# Designing a minibinder against shikimate kinase

Target, shikimate kinase from Gammaproteobacteria: MNIFIVGPMGSGKSTVGKIISDELFMNFFDTDEEIETRTGASIDWIFDLEGEEGFRKRESAILTEMVEKNSIVLSTGGGIILSEENRELLSSRGTVFYLATPIYVQIERTAKDKDRPLLKDGDPEEILTKLHNNRQNLYESVADHVVDTENKSSQEVASEIVKLIKS

Starting binder: MSEEERKKRKRELIKRIYNVAVKLQEDVDEDQLKVRVYIGDGARWMSIPELEKLSEEELEKILKRLEEELREEEGEEKRQ

The two are predicted to dock like this:
């Protein structure tokens, strides 16, 4: 059984995923971390050198590799659901949890990170609102479960997911 | 020039180096985002973090050398 975590930037996917993987004795992976490890470059450098298109190719290649594994918890980038092929892999190869996170929480959690490529050239609230409007239906379409993160710690969110898995 | 402007200028030099290396094909490793550059009298592969450690003057010299190689290759292809 594979567990896939989707959701916008600032939703706590990696933190939640690490907690789940520890509780269930599963291996944890993060698609953005895998891309950075393999290229030796940060995500923002990849965007600068190869554009969003180049990053999305690497993201899809990593996902294709990860879904061949067993018993993993995978934290995914916020844009992973933009590709129809990626959505098919997520929905067919594991159990998908969407971390539904209000925009104000996303703003708070990303305020310190100036190097996020999609946020560095504009007003974060406007950008995150547009990303939400463009992506919400895609997250919902792939998710087996939607988990509301508002007013919950990462531990509380992880505990809800573990209960859903064991039920 | 502010510190921020210096960082932006250096970043633009590295982007140009990478783009020229991509056109030269044999001077880039796209899997690991490395560029083959000439420093002194030798060639070496450098990652993006390694390029960031170089001075602007070193980066400009690298870029000039790669641009010269590109012009030479384009001239040879036209002759064939």
């Amino acid at each position: 059984m594979n567990i896939f975590i989707v959701g916008p930037m600032g939703s706590g996917k990696s933190t939640v995923g690490k907690i789940i993987s520890d509780e269930l004795f599963m291996n944890f992976f993060d698609t953005d971390e895998e891309i950075e490890t393999r290229t030796g470059a940060s995500i923002d450098w990849i965007f600068d050198l190869e554009g969003e298109e180049g990053f999305r190719k690497r993201e899809s290649a990593i996902l294709t590799e990860m879904v061949e594994k067993n018993s993993i918890v995978l934290s995914t980038g916020g844009g992973i659901i933009l590709s129809e092929e990626n959505r098919e892999l997520l929905s067919s190869r594991g159990t998908v949890f969407y971390l539904a996170t209000p925009i104000y929480v996303q703003i708070e959690r990303t305020a310190k990170d100036k190097d996020r490529p999609l946020l560095k050239d504009g007003d974060p609230e406007e950008i995150l609102t547009k990303l939400h409007n463009n992506r919400q239906n895609l997250y919902e379409s792939v998710a087996d479960h939607v988990v509301d993160t508002e007013n919950k710690s990462s531990q509380e969110v992880a505990s809800e997911i573990v209960k859903l898995i064991k039920s | 020039m502010s510190e921020e402007e210096r960082k932006k200028r250096k970043r633009e030099l590295i982007k140009r180096i990478y783009n020229v290396a991509v056109k030269l094909q044999e001077d880039v490793d796209e899997d690991q985002l490395k560029v083959r550059v000439y420093i002194g009298d030798g060639a070496r592969w450098m990652s993006i973090p390694e390029l960031e450690k170089l001075s602007e003057e070193e980066l400009e010299k690298i870029l000039k050398r790669l641009e010269e190689e590109l012009r030479e290759e384009e001239g040879e292809e036209k002759r064939q």

Nothing here was measured; all structures and effects on binding were predicted by a model.

## 1. Tyr18Phe + Leu33Arg + Pro49Lys

In the starting binder, the first baseline, Tyr18 on helix 1 lay against target Leu49 and hydrogen-bonded to target Glu50. Binder loop residue Leu33 touched target Thr39, and Pro49 on binder helix 2 grazed target Gly40.

With these mutations, the modelled complex seemed much more loosely bound. No reliable binding arrangement emerged, so no particular contact could be blamed.

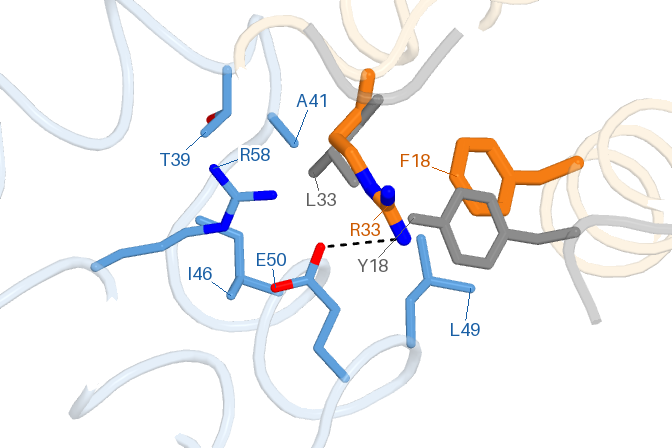
Leu33Arg and Tyr18Phe near target Thr39, Leu49, Glu50 and Arg58, with old side chains gray, new ones orange and target residues blue. Here and below, any dashes link polar atoms that lie close in one sampled model; only those that persist from model to model count as bonds in the text.

## 2. Asn19His + Val20Thr

On binder helix 1, Asn19 only brushed target Leu49, and Val20 had no lasting target contact.

For predicted binding, the pair was beneficial and became the baseline. Binder His19 hydrogen-bonded to the backbone of target Leu49. Since binder Thr20 stayed out of contact, that bond was the likelier cause, though neither mutation was tested alone.

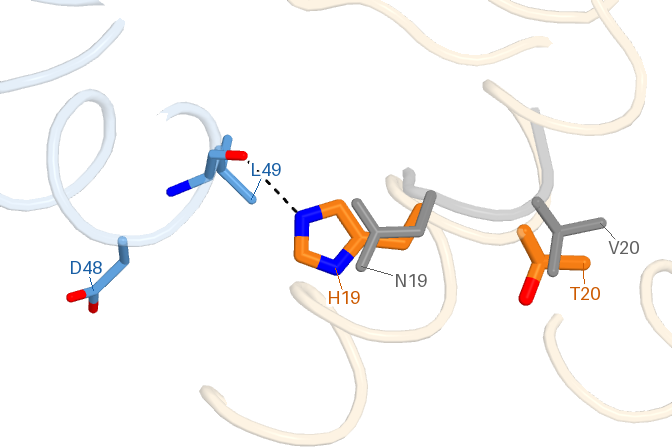
Asn19His and Val20Thr with target Asp48 and Leu49.

## 3. Asp31Glu + Leu33Glu

In the binder loop, Asp31 skimmed target Arg38, Thr39 and Arg58, while Leu33 rested on target Thr39 and Leu49.

This variant was predicted to bind less favorably than the baseline and was dropped. Binder Glu31 remained peripheral. Binder Glu33 touched target Thr39 and Ala41 and formed a salt bridge with target Arg58, but sat near target Glu50. That repulsion, with the loss of target Leu49 packing by binder positions 15 and 33, may have outweighed the bridge.

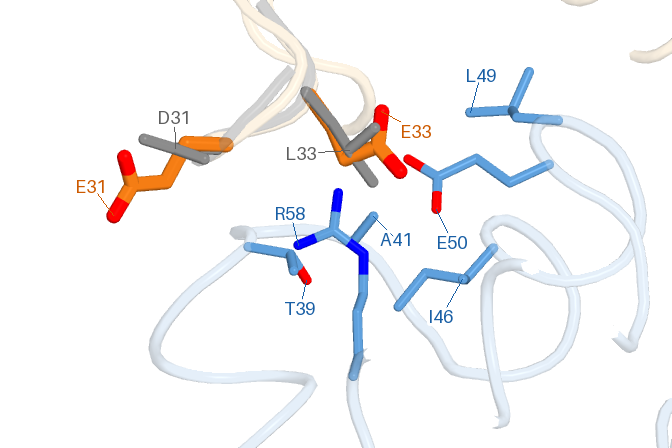
Leu33Glu and Asp31Glu with target Thr39, Glu50 and Arg58.

## 4. Glu30Ile + Leu33Glu

Binder loop residue Glu30 hydrogen-bonded through its backbone to target Arg58, and binder Leu33 touched target Thr39 and Leu49.

Against the baseline, this variant was predicted to lose heavily on binding. Binder Ile30 kept the backbone bond, and binder Glu33 again lay near target Glu50 and Arg58. The contacts did not explain why this loss exceeded the previous one.

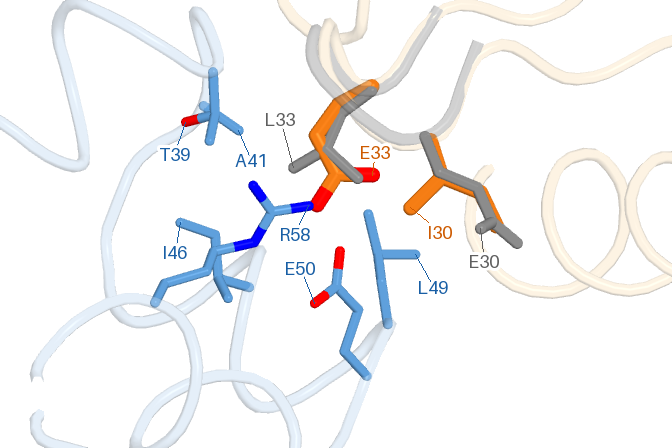
Leu33Glu and Glu30Ile with target Thr39, Glu50 and Arg58.

## 5. Arg11Leu + His19Asp

Arg11 on binder helix 1 formed salt bridges with target Asp44 and Asp48 and leaned on target Trp45. Binder His19 bonded to the backbone of target Leu49.

This variant was a far weaker predicted binder than the baseline and could not be placed reliably. Removing a positive charge and adding a negative one probably suited this acidic surface poorly.

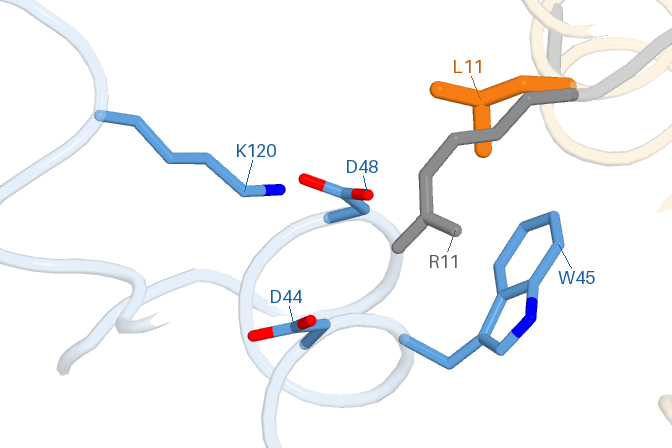
Arg11Leu with target Asp44, Trp45, Asp48 and Lys120.

## 6. His19Lys + Ile48Arg + Glu52Arg

Binder His19 held the backbone of target Leu49. On binder helix 2, Ile48 nestled against target Ala41, Trp45 and Leu49, while Glu52 touched and hydrogen-bonded to that tryptophan.

With these mutations, the computed complex seemed far looser, and its geometry was uncertain. Putting a charged arginine against a hydrophobic patch was one plausible cause.

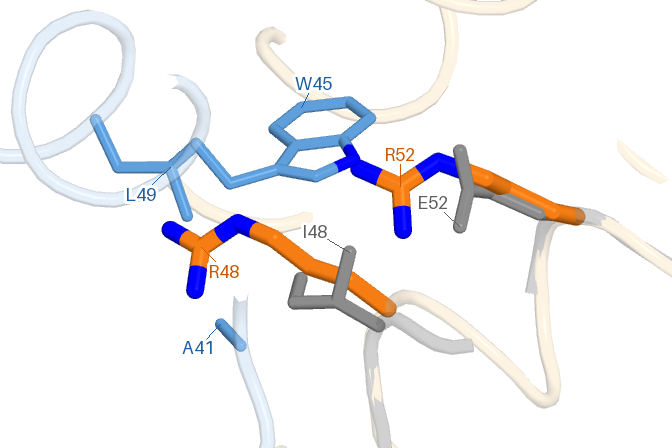
Ile48Arg and Glu52Arg, overlaid on the baseline pose, with target Ala41, Trp45 and Leu49.

## 7. Tyr18Phe + Leu33Tyr + Ile48Val

Binder Tyr18, Leu33 and Ile48 all touched target Leu49. The binder's leucine also reached target Thr39, and its isoleucine target Ala41 and Trp45.

For predicted binding, the combination was harmful. Binder Tyr33 packed broadly and hydrogen-bonded to target Glu50 and Arg58, and binder Phe18 retained its packing, but the shorter Val48 reached only target Trp45. Lost hydrophobic coverage may have cost more than the new contacts returned.

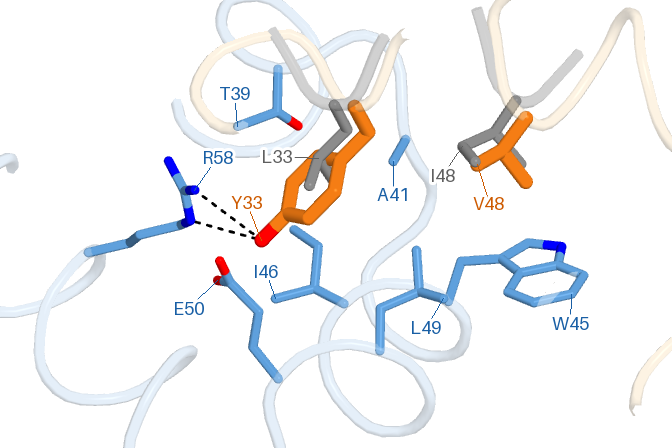
Leu33Tyr and Ile48Val with target Trp45, Leu49, Glu50 and Arg58.

## 8. Leu33Ser + Ile48Ser

Together, binder Leu33 and Ile48 covered target Thr39, Ala41, Trp45 and Leu49.

The variant was computed to bind much less favorably than the baseline, with no dependable placement. Small, polar serines probably could not cover that largely nonpolar surface.

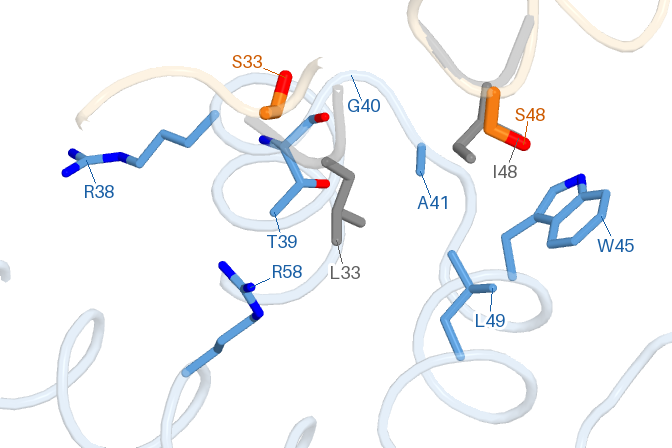
Leu33Ser and Ile48Ser, overlaid on the baseline pose, with target Thr39, Ala41, Trp45 and Leu49.

## 9. Lys7Ile + Ile14Lys

On binder helix 1, Lys7 made no persistent target contact, while Ile14 sat against target Trp45.

Against the baseline, this pair was expected to lose by a wide margin. The model left the interface unresolved, but replacing a hydrophobic partner of the tryptophan with a charge seemed the likelier cause.

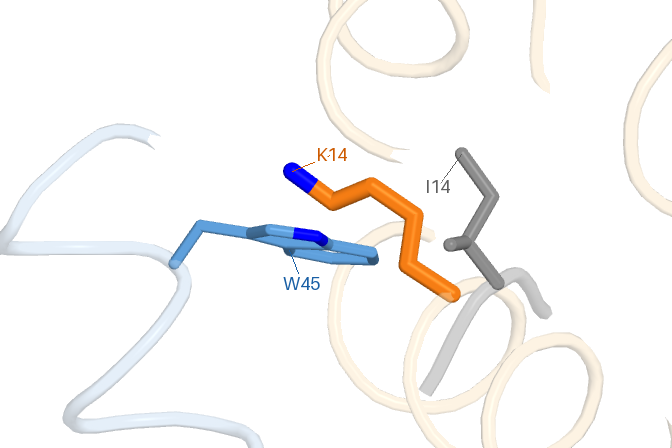
Ile14Lys with target Trp45.

## 10. Tyr18Asp + Asp31Tyr + Leu33Glu

Binder Tyr18 touched target Leu49, binder Asp31 grazed target Arg38, Thr39 and Arg58, and binder Leu33 met target Thr39 and Leu49.

The variant was a much weaker predicted binder than the baseline and had no convincing pose. Two carboxylates probably made poor replacements for the packing around target Leu49, which is flanked by acidic residues.

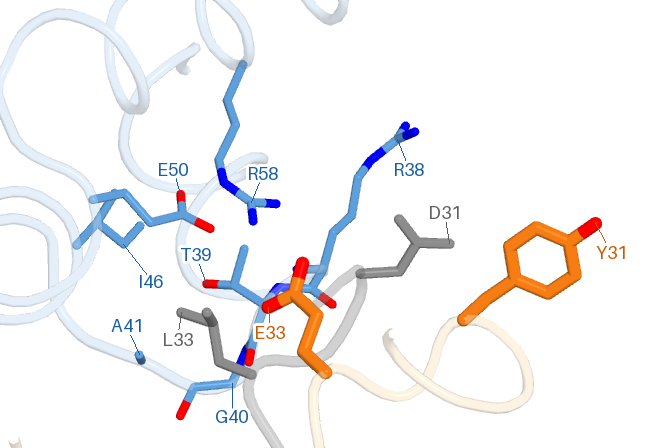
Leu33Glu and Asp31Tyr, overlaid on the baseline pose, with target Arg38, Thr39, Glu50 and Arg58.

## 11. Leu33Glu + Arg36Val + Ala43Gly

Binder Leu33 lay against target Thr39 and Leu49. Binder loop residues Arg36 and Ala43 had no lasting target contacts.

With these mutations, the modelled complex seemed more tightly bound, and the variant became the baseline. The pose shifted. Binder Glu33 now formed a salt bridge with target Arg38 and bonded through its backbone to target Arg58, taking over from binder Glu30, although it lay near the like charge of target Glu65. Binder Val35 gained a backbone-to-backbone hydrogen bond with target Thr39, binder Tyr18 bonded to target Glu50, and binder Lys15 reached target Trp45.

Leu33Glu had appeared in three losing variants, so its value apparently depended on context. The accompanying mutations may have let the loop settle differently, but none was isolated.

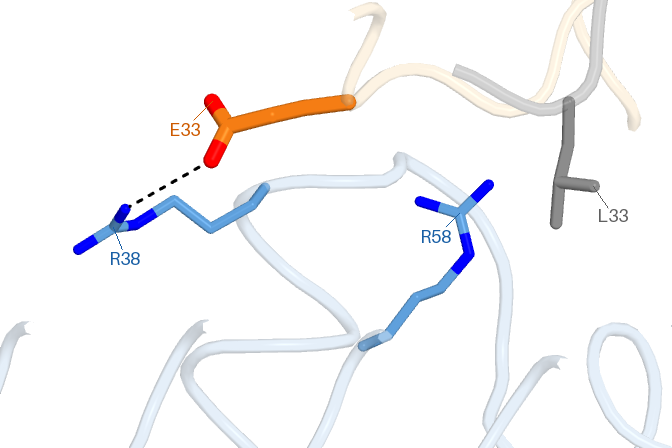
Leu33Glu with target Arg38 and Arg58, the previous binder overlaid on the new pose.

## 12. Tyr18Phe + His19Asn + Pro49Ala

Binder Tyr18 packed against target Leu49 and Glu50, hydrogen-bonding to the latter. Binder His19 bonded to the backbone of target Leu49, and binder Pro49 brushed target Gly40.

For predicted binding, these mutations were harmful. Binder Phe18, lacking the hydroxyl, kept only target Leu49, while binder Asn19 lost contact and Ala49 stayed marginal. Binder Lys15 and Glu52 also lost some packing. The two missing hydrogen bonds probably contributed.

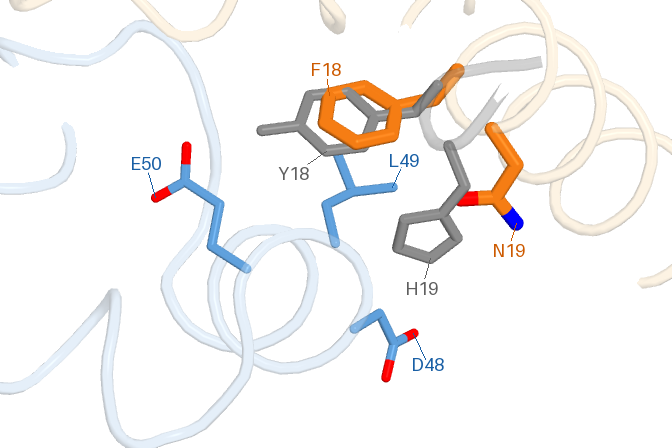
Tyr18Phe and His19Asn with target Asp48, Leu49 and Glu50.

## 13. Lys15Tyr + Lys34Tyr + Val35Thr

Lys15 on binder helix 1 lay across target Trp45, Asp48 and Leu49. In the binder loop, Lys34 skimmed target Thr37, Arg38, Thr39 and Arg58, while Val35 touched target Thr39 and Ala41 and paired backbones with the former.

In simulations, this variant was predicted to bind far less favorably than the baseline. Binder Tyr15 missed target Trp45, and binder Tyr34 made no stable contact. Binder Thr35 still bonded to target Thr39, but no longer backbone to backbone, and binder Glu33 lost its bonds to target Arg38 and Arg58. Lost contacts in both helix and loop probably contributed.

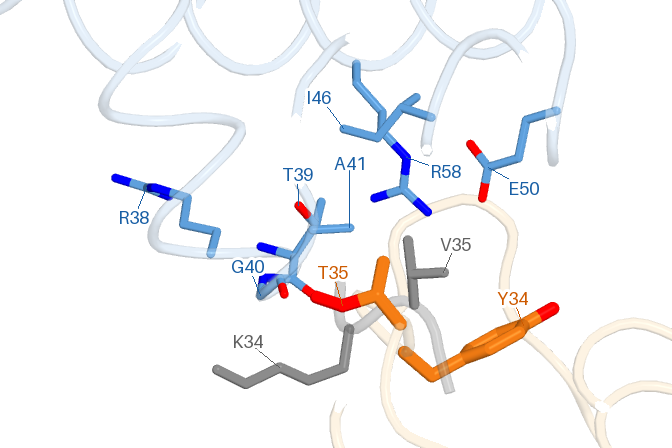
Val35Thr and Lys34Tyr with target Arg38, Thr39, Ala41 and Arg58.

## 14. Glu33Tyr + Ile48Thr

Binder Glu33 engaged target Arg38 and Arg58, while binder Ile48 covered target Trp45 and Leu49.

Against the baseline, the pair was predicted to lose heavily. Binder Tyr33 touched target Arg38, Ala61 and Ile62 and paired backbones with target Thr39, but could form no salt bridge. Binder Thr48 no longer reached target Leu49, and binder His19 lost its bond there. These losses probably outweighed the new packing.

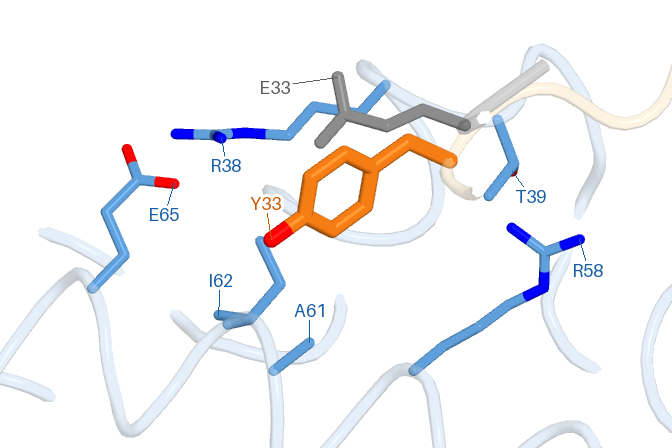
Glu33Tyr with target Arg38, Thr39, Ala61 and Ile62.

## 15. Ile14Phe + Lys15Tyr + Tyr18Met

Along binder helix 1, Ile14, Lys15 and Tyr18 together covered target Trp45, Asp48, Leu49 and Glu50.

This variant was computed to be a far weaker binder than the baseline, with no trustworthy arrangement. The new rings may have crowded the interface, and methionine could not replace the tyrosine's hydroxyl.

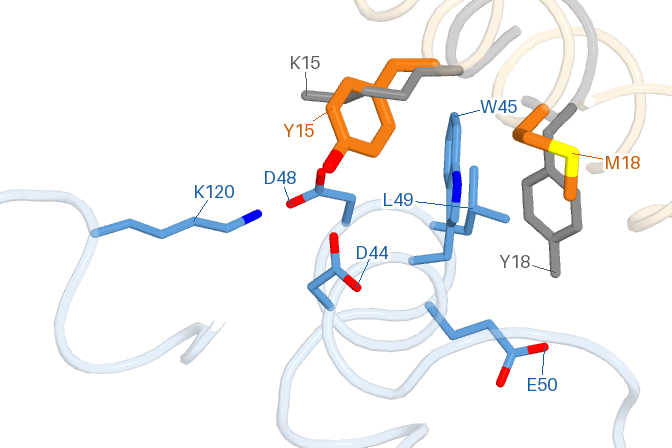
Lys15Tyr and Tyr18Met, overlaid on the baseline pose, with target Trp45, Asp48, Leu49 and Glu50.

## What the target wanted

Variant 11 was the best design, with far better predicted binding than the start. It carried Asn19His + Val20Thr + Leu33Glu + Arg36Val + Ala43Gly.

Final binder: MSEEERKKRKRELIKRIYHTAVKLQEDVDEDQEKVVVYIGDGGRWMSIPELEKLSEEELEKILKRLEEELREEEGEEKRQ

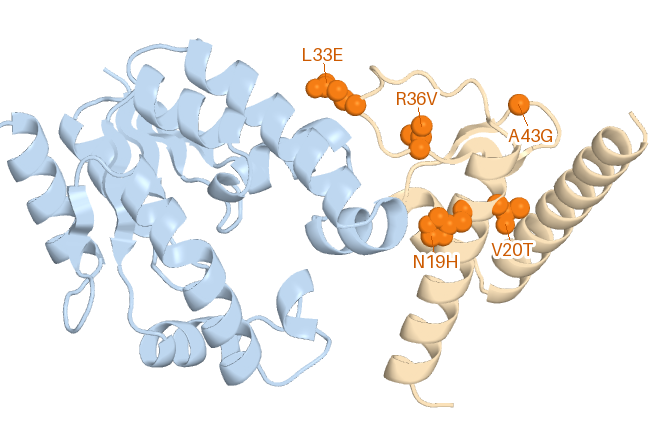
The whole final complex, with the target pale blue, the binder pale orange and side chains that differ from the start as orange spheres.

The predictions favored covering target Trp45 and Leu49 with the binder's hydrophobic Ile14 and Ile48, long Lys15 and aromatic Tyr18. Around that core, they favored a positive binder Arg11 facing target Asp44 and Asp48, and hydrogen bonds from binder Tyr18, His19 and Glu52 to the target's Glu50, Leu49 backbone and Trp45, respectively. In the loop, they favored binder Val35 pairing backbones with target Thr39. Glutamate at binder position 33 was favored only in the shifted pose, where it faced target Arg38 rather than Glu50.

Because mutations always came in groups, single-position lessons remained inferences. The predictions argued against a charge at binder position 14 or 48, a smaller side chain at 48, acids at 18 or 19, tyrosine at 15, and giving up the binder's Arg11 charge or Tyr18 hydroxyl.